# Mutations in an antibody Fv modelled against an ethanolamine utilization protein

Target, an ethanolamine utilization protein from Paraburkholderia: MEGAAVDVRFDSTHLFLDMSDGRAVSFPLDWFPVLQAATAAEREHLAISMDHQQLVWPEIDEDVNVPALLSFQSENAARSCDSPEGDFPASPPST

Starting Fv, numbered sequentially along each chain: VH: EVKLVESGGGLGQPGGSLRLSCATSGFTFGNYKYNWARQPPGKALEWLGFINQNGPIVTTEYSASVKGRFTISRDNSQGILYLQMNTLRAEDSATYYCARHERGKGTYWGQGTSVTVSS VL: DVLMTQTPLSLPVSLGDQASISCRFSQSPLNPKLSLLLEWYLQKSGQSPKLLIYKLSNRASGVPDRFSGSGSGTDFTLKISRVEAEDLGVYYCFQSFEIPYTFGGGTKLEIK

In silico complex, binder last:
Amino acid sequence: MEGAAVDVRFDSTHLFLDMSDGRAVSFPLDWFPVLQAATAAEREHLAISMDHQQLVWPEIDEDVNVPALLSFQSENAARSCDSPEGDFPASPPST
Amino acid sequence: EVKLVESGGGLGQPGGSLRLSCATSGFTFGNYKYNWARQPPGKALEWLGFINQNGPIVTTEYSASVKGRFTISRDNSQGILYLQMNTLRAEDSATYYCARHERGKGTYWGQGTSVTVSS
Amino acid sequence: DVLMTQTPLSLPVSLGDQASISCRFSQSPLNPKLSLLLEWYLQKSGQSPKLLIYKLSNRASGVPDRFSGSGSGTDFTLKISRVEAEDLGVYYCFQSFEIPYTFGGGTKLEIK
Repeated sequence: MEGAAVDVRFDSTHLFLDMSDGRAVSFPLDWFPVLQAATAAEREHLAISMDHQQLVWPEIDEDVNVPALLSFQSENAARSCDSPEGDFPASPPST
Repeated sequence: EVKLVESGGGLGQPGGSLRLSCATSGFTFGNYKYNWARQPPGKALEWLGFINQNGPIVTTEYSASVKGRFTISRDNSQGILYLQMNTLRAEDSATYYCARHERGKGTYWGQGTSVTVSS
Repeated sequence: DVLMTQTPLSLPVSLGDQASISCRFSQSPLNPKLSLLLEWYLQKSGQSPKLLIYKLSNRASGVPDRFSGSGSGTDFTLKISRVEAEDLGVYYCFQSFEIPYTFGGGTKLEIK
């Protein structure tokens, strides 16, 4: 399994997937309210599904689909590269 | 009160399409996982698939029996789930249910909508 | 896929009897705690299914204590200590730890 998730780590704002190839991929923790509200001990009690594509926390009723997260990351990176964004004089577009 | 109501059932043609809806009320639509299941007359329940959403990330999964033919989607602003049923077959004749599935707290089922695909 | 074999398919009883319904997985999960993601449902004639048991052994709200779930490995059991008329219908086990999720084939609890 190339590029499989082998561990999950957290800080106060992000969830990190550690991959078998040594990469770490991160996502905002507030996308996962059940994990955000969980204790550190609860977060440690994860299991990997038989197909190695789901991370499941049976005690707190949460699961994470690893391919979906990775596809979202890759698709957003491609979109950012293709976006024709230039430097504009400051128009405060969204504050 | 948590409520789910399926609609859009009826008579379909082999090779045709139908779109089922599941209207939700009594709760914030939000972060729940939603299943579709079906039950042919006199037969066992069959899970068809789910839709889940974490932030902007939408995940769908399907049983082998419907993968590639059925599509689950959601309209977050209206709190409605959809089951798009393409390439209908006679064996798709069943009562179809939507459900809000929480493994550790409870599952709320709709009352079902009937689909008959003439052969 | 995890296949779920329910036995018996039909369970005729008299009111007041004990009843026992079995659900067997075709394979164990890699982590045995994943088998905790087993649910039991009751479907009465003409109605949608209702949750009885979640996480293997926890009764859903409003479910009487005559219902109990247990098991380990690949073998799981729903027991009813004293069957009442309201308990008649079809029972399903359901696993949600491996995709595709699966129901058992059902067990009809009916009067002799």

All structures and binding changes described here were predicted computationally, and none was measured.

## 1. VL S28T

VL S28T left predicted affinity essentially unchanged and was not kept. Serine and threonine both only grazed target M50 from CDR-L1, so the added methyl group apparently found little to bury.

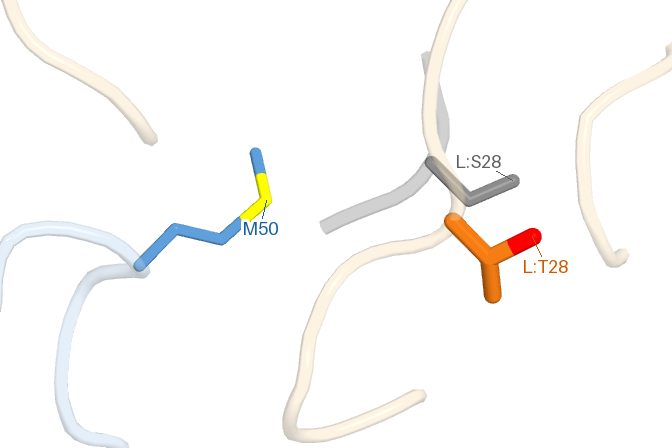
VL S28T near target M50, with the old side chain gray, the new one orange and target residues blue. Here and below, any dashes link polar atoms that lie close in one sampled model; the text follows the consensus of the predictions, so the two can differ.

## 2. VH N52K

Predicted affinity increased with VH N52K, and this variant became the working design. The CDR-H2 asparagine had made no consistent contact. Lysine formed salt bridges with target E62 and D63 and a hydrogen bond to the D63 backbone. Its length and positive charge probably let a previously idle position engage this acidic strand.

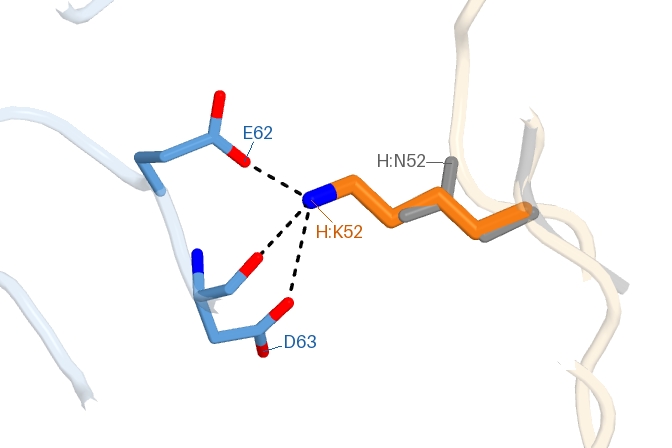
VH N52K with target E62 and D63.

## 3. VH P56V, VL L34F and VL K55R

Combining VH P56V, VL L34F and VL K55R decreased predicted affinity, and all were discarded. VH V56 preserved the proline's contacts with target W31 and F72. VL F34 kept target A47 but exchanged V56 for H45, L46 and P58. VL R55 lay against target P58, without the lysine's hydrogen bond to the E59 backbone. VH K52 also lost its bonds to target D63. The decrease could not be assigned to any one mutation.

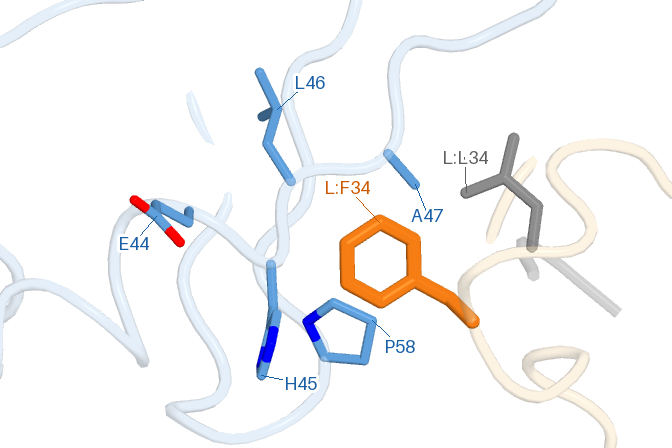
VL L34F with target E44, H45, L46, A47 and P58, the old binder superposed on the new pose.

## 4. VL N31D

Predicted affinity held steady with VL N31D, which was not adopted. The similarly shaped asparagine and aspartate both rested against target A47, and the new charge found no partner. VH K52 lost its bonds to target D63 without evident cost.

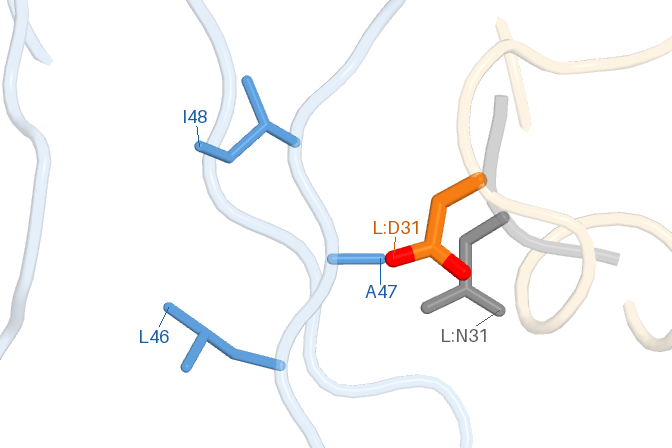
VL N31D with target L46, A47 and I48.

## 5. VH K33R, VH N54S and VL L30Q

Predicted affinity fell with VH K33R, VH N54S and VL L30Q, so the working design stood. VH R33 added a salt bridge to target D61 alongside that to D63. VH S54 hydrogen-bonded to target E62, giving up the asparagine's contact with F32 and its bond to the W31 backbone. VL Q30 only brushed target M50, which leucine had covered. Elsewhere, VH I57 left target F27 and VH K52 lost its bonds to D63. Reduced nonpolar contact may have outweighed the polar gains.

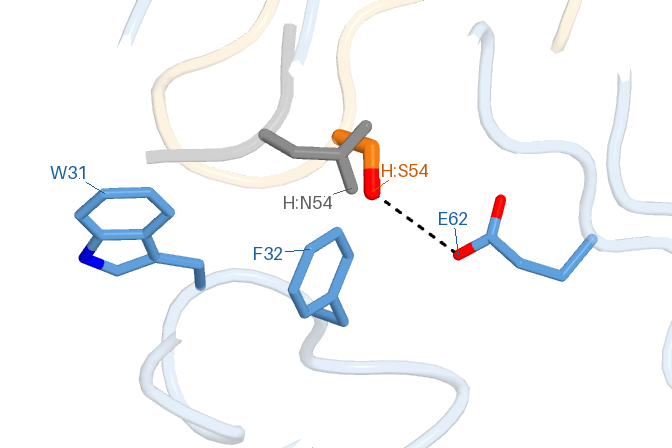
VH N54S with target W31, F32 and E62.

## 6. VH K33R

Alone, VH K33R made no appreciable difference to predicted affinity and was set aside. In CDR-H1, arginine again bridged target D61 and D63, whereas lysine reached only D63. Either cation seemed sufficient, which pointed to VH N54S, VL L30Q or the combination as the source of the decrease in variant 5.

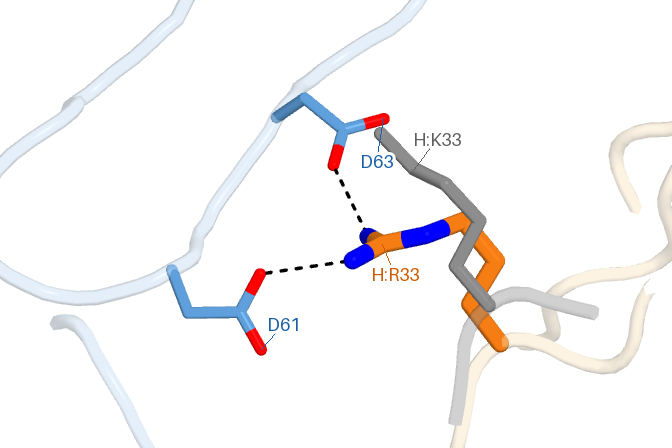
VH K33R with target D61 and D63.

## 7. VL I99Y

VL I99Y left predicted affinity about level and was not retained. The CDR-L3 tyrosine maintained the isoleucine's packing against target Q54 and added a hydrogen bond to it. Such a bond may do little more than replace one to water.

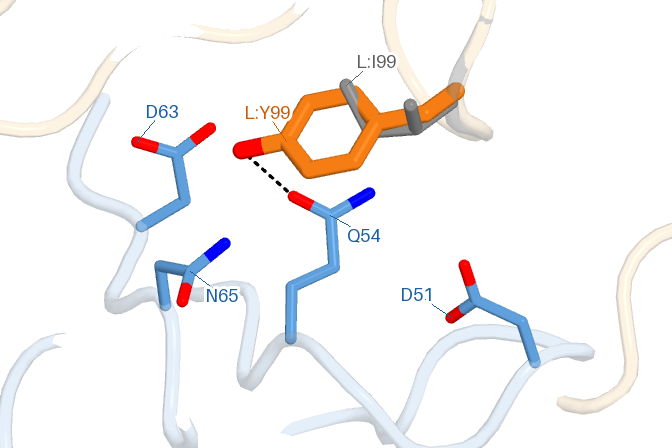
VL I99Y with target D51, Q54, D63 and N65.

## 8. VL N31R

With VL N31R, predicted affinity was again unchanged, as was the working design. Arginine lost the asparagine's contact with target A47 and found no lasting alternative. VL F97 took up contact with target A47 and I48, and VL L37 replaced VL L34 against target V56, perhaps compensating. Position 31 thus tolerated either charge.

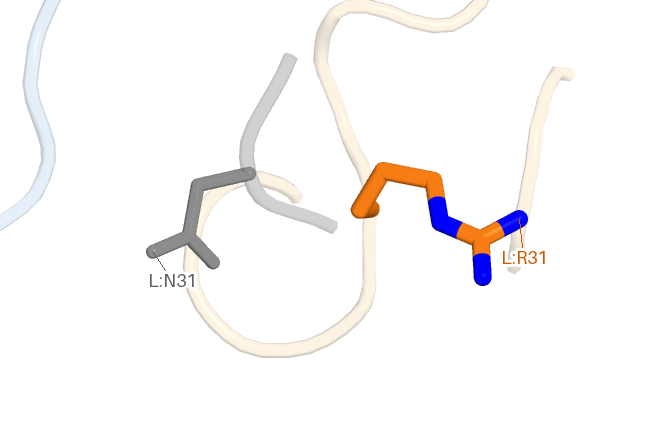
VL N31R, the old binder superposed on the new pose, with no target residue close enough to draw.

## 9. VL K33L

Predicted affinity neither rose nor fell with VL K33L, and lysine was kept. In the working design, this lysine only skimmed target P58 and E59, so its charge probably contributed little. Leucine settled against target H45, and VL L36 reached P58, while VH K52 lost its salt bridge to D63.

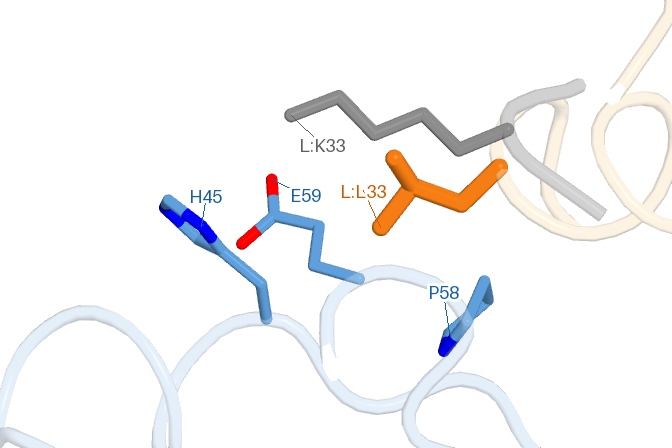
VL K33L with target H45, P58 and E59.

## 10. VH T59A, VH H101K and VL N31D

Together, VH T59A, VH H101K and VL N31D increased predicted affinity, and all entered the working design. VH A59 kept the threonine's contact with target N65 but not A68. Neither residue at VH 101 consistently touched the target, and VL D31 stayed against target A47.

In CDR-H3, the backbone hydrogen bond to target D61 passed from R103 to G104, R103 lost its D61 salt bridge, and E102 no longer sat near that acidic residue. Relief of repulsion may have helped. VL N31D had been neutral alone, but neither VH mutation was tested separately, so the source of the gain remained uncertain.

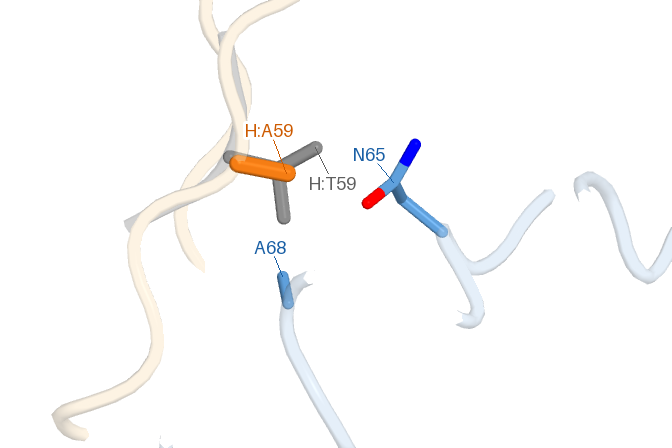
VH T59A with target N65 and A68.

## 11. VL I99Y

On the new background, VL I99Y raised predicted affinity and was carried forward. Isoleucine had contacted only target Q54, whereas tyrosine lay against both Q53 and Q54 and hydrogen-bonded to N65. VL S96 and VL Y101 also gained contacts with target Q54. The contrast with variant 7 suggested that the intervening mutations let the ring sit more favorably, possibly because the smaller VH A59 left room near target N65.

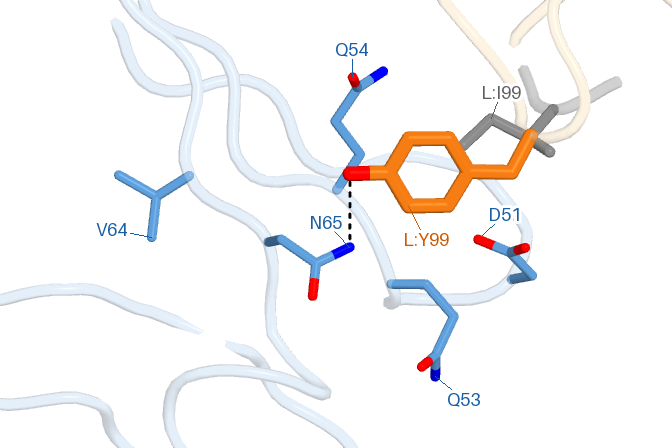
VL I99Y with target D51, Q53, Q54, V64 and N65.

## 12. VH G55E, VH R103L and VL Y101F

Predicted affinity fell sharply with VH G55E, VH R103L and VL Y101F, and none was kept. VH E55 made only marginal contact with target W31 and T95, while VH N54 lost its bond to the W31 backbone and VH I57 left F27. VH L103 still touched target D61 but not V34, and removed a positive charge beside an acidic surface. VL F101 remained against target Q54 but lacked the hydroxyl that had bonded to it. Any of these changes could have contributed.

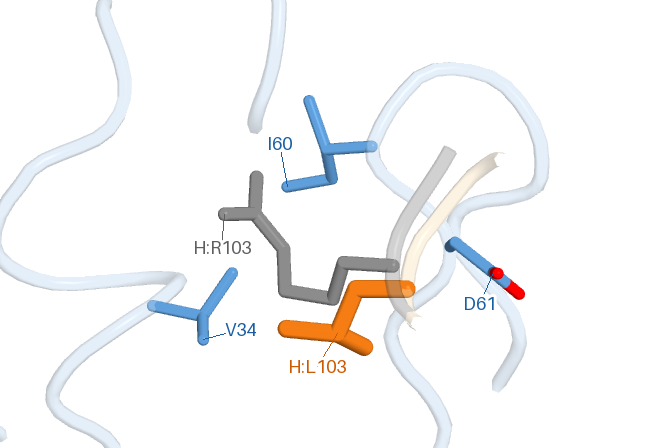
VH R103L with target V34, I60 and D61.

## 13. VH N54S, VH P56Y and VL Y101H

A large decrease in predicted affinity followed VH N54S, VH P56Y and VL Y101H, which were rejected. VH S54 bonded to the target D63 backbone in place of the asparagine's W31 and F32 contacts. VH Y56 kept target W31 and F72, added a backbone hydrogen bond with W31 and reached P89 and P92, but VH I57 lost F27 and W31. VL H101 scarcely met target Q54, which tyrosine had both covered and bonded to. The new contacts apparently did not offset the disruption of established ones.

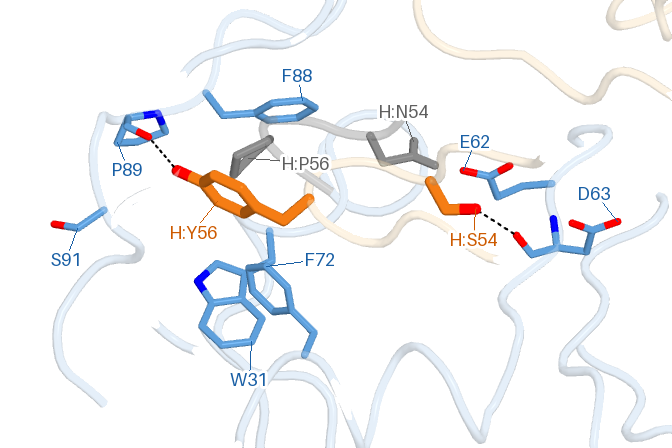
VH P56Y and VH N54S with target W31, E62, D63, F72, F88, P89 and S91.

## 14. VH A59F

VH A59F caused a steep fall in predicted affinity, and alanine was retained. Phenylalanine touched target A68 as well as N65, but VH K52 lost its salt bridge to D63, VL L37 moved from V56 to P58, and VL K55 lost its bond to the P58 backbone. Since threonine had also reached target A68, the ring's bulk was the likelier problem, perhaps forcing both chains to shift.

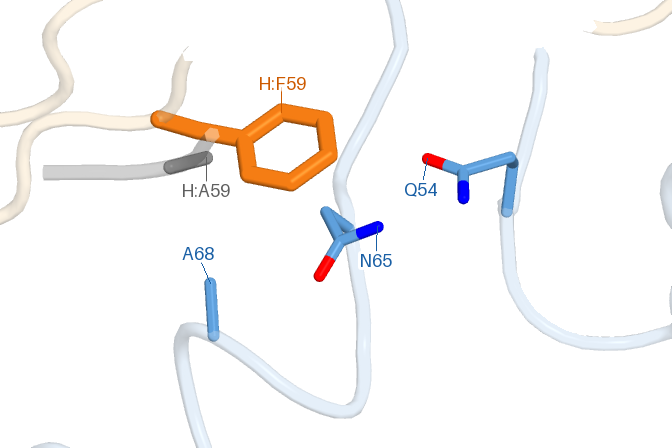
VH A59F with target Q54, N65 and A68.

## 15. VH N54Y

Predicted affinity was largely unaffected by VH N54Y, and the working design was left as it was. Tyrosine kept target F32, added V64 and L69, and traded the hydrogen bond to the W31 backbone for bonds to the D63 and N65 backbones. Gains and losses seemed to balance.

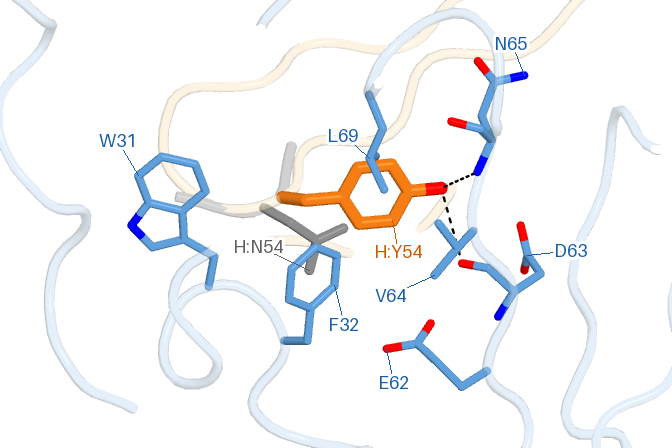
VH N54Y with target W31, F32, E62, D63, V64, N65 and L69.

## 16. VH G55I

VH G55I lowered predicted affinity and was dropped. Like glycine, isoleucine had only glancing contact with target W31, but VH N54 lost W31 and F32, and VH I57 lost F27. Similar losses had accompanied glutamate in variant 12, suggesting that glycine allowed a CDR-H2 conformation that larger residues disturbed.

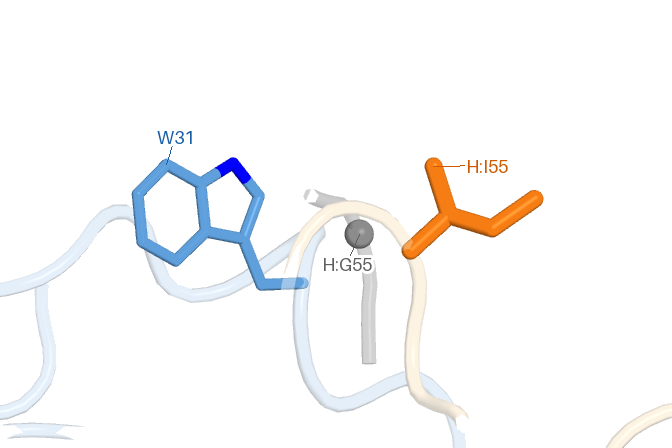
VH G55I with target W31.

## Final design

The best design was variant 11, carrying VH N52K, T59A and H101K with VL N31D and I99Y. Its predicted affinity was far higher than that of the starting Fv, and its interface was modelled with confidence.

Final sequence: VH: EVKLVESGGGLGQPGGSLRLSCATSGFTFGNYKYNWARQPPGKALEWLGFIKQNGPIVATEYSASVKGRFTISRDNSQGILYLQMNTLRAEDSATYYCARKERGKGTYWGQGTSVTVSS VL: DVLMTQTPLSLPVSLGDQASISCRFSQSPLDPKLSLLLEWYLQKSGQSPKLLIYKLSNRASGVPDRFSGSGSGTDFTLKISRVEAEDLGVYYCFQSFEYPYTFGGGTKLEIK

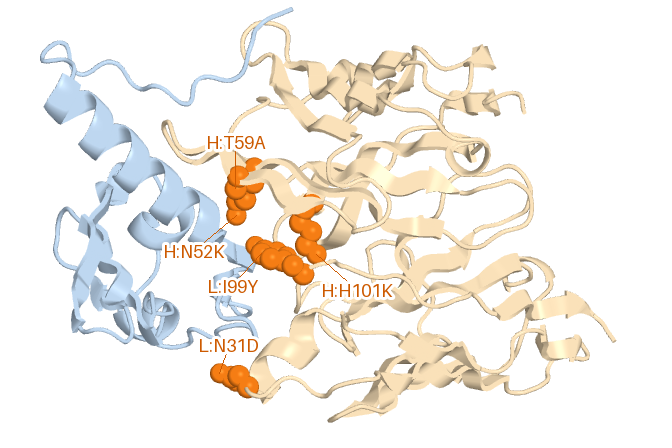
The final complex, with the target pale blue, the binder pale orange and side chains that differ from the start shown as orange spheres.

The predictions favored positive charge facing the target's acidic D61–D63 strand, supplied by lysine at VH 52 and lysine or arginine at VH 33. Nonpolar VH P56 and I57 covered the hydrophobic patch of target F27, W31, A68, L69 and F72, apparently helped by glycine at VH 55. At VH 54, asparagine and tyrosine both served, and both reached target F32.

Around target Q53, Q54 and N65, the predictions favored a small residue at VH 59 and, once the mutations of variant 10 were present, tyrosine at VL 99. VL Y101 bonded to target Q54, and VL L30 and L34 supplied nonpolar contact with M50, A47 and V56, although these binder residues were only replaced in combinations. VL 28, 31 and 33 tolerated the substitutions tried.

The clearest changes to avoid were a bulky ring at VH 59 and loss of glycine at VH 55. More broadly, every variant that pulled VH I57 away from target F27 had lower predicted affinity, whatever contacts it added elsewhere.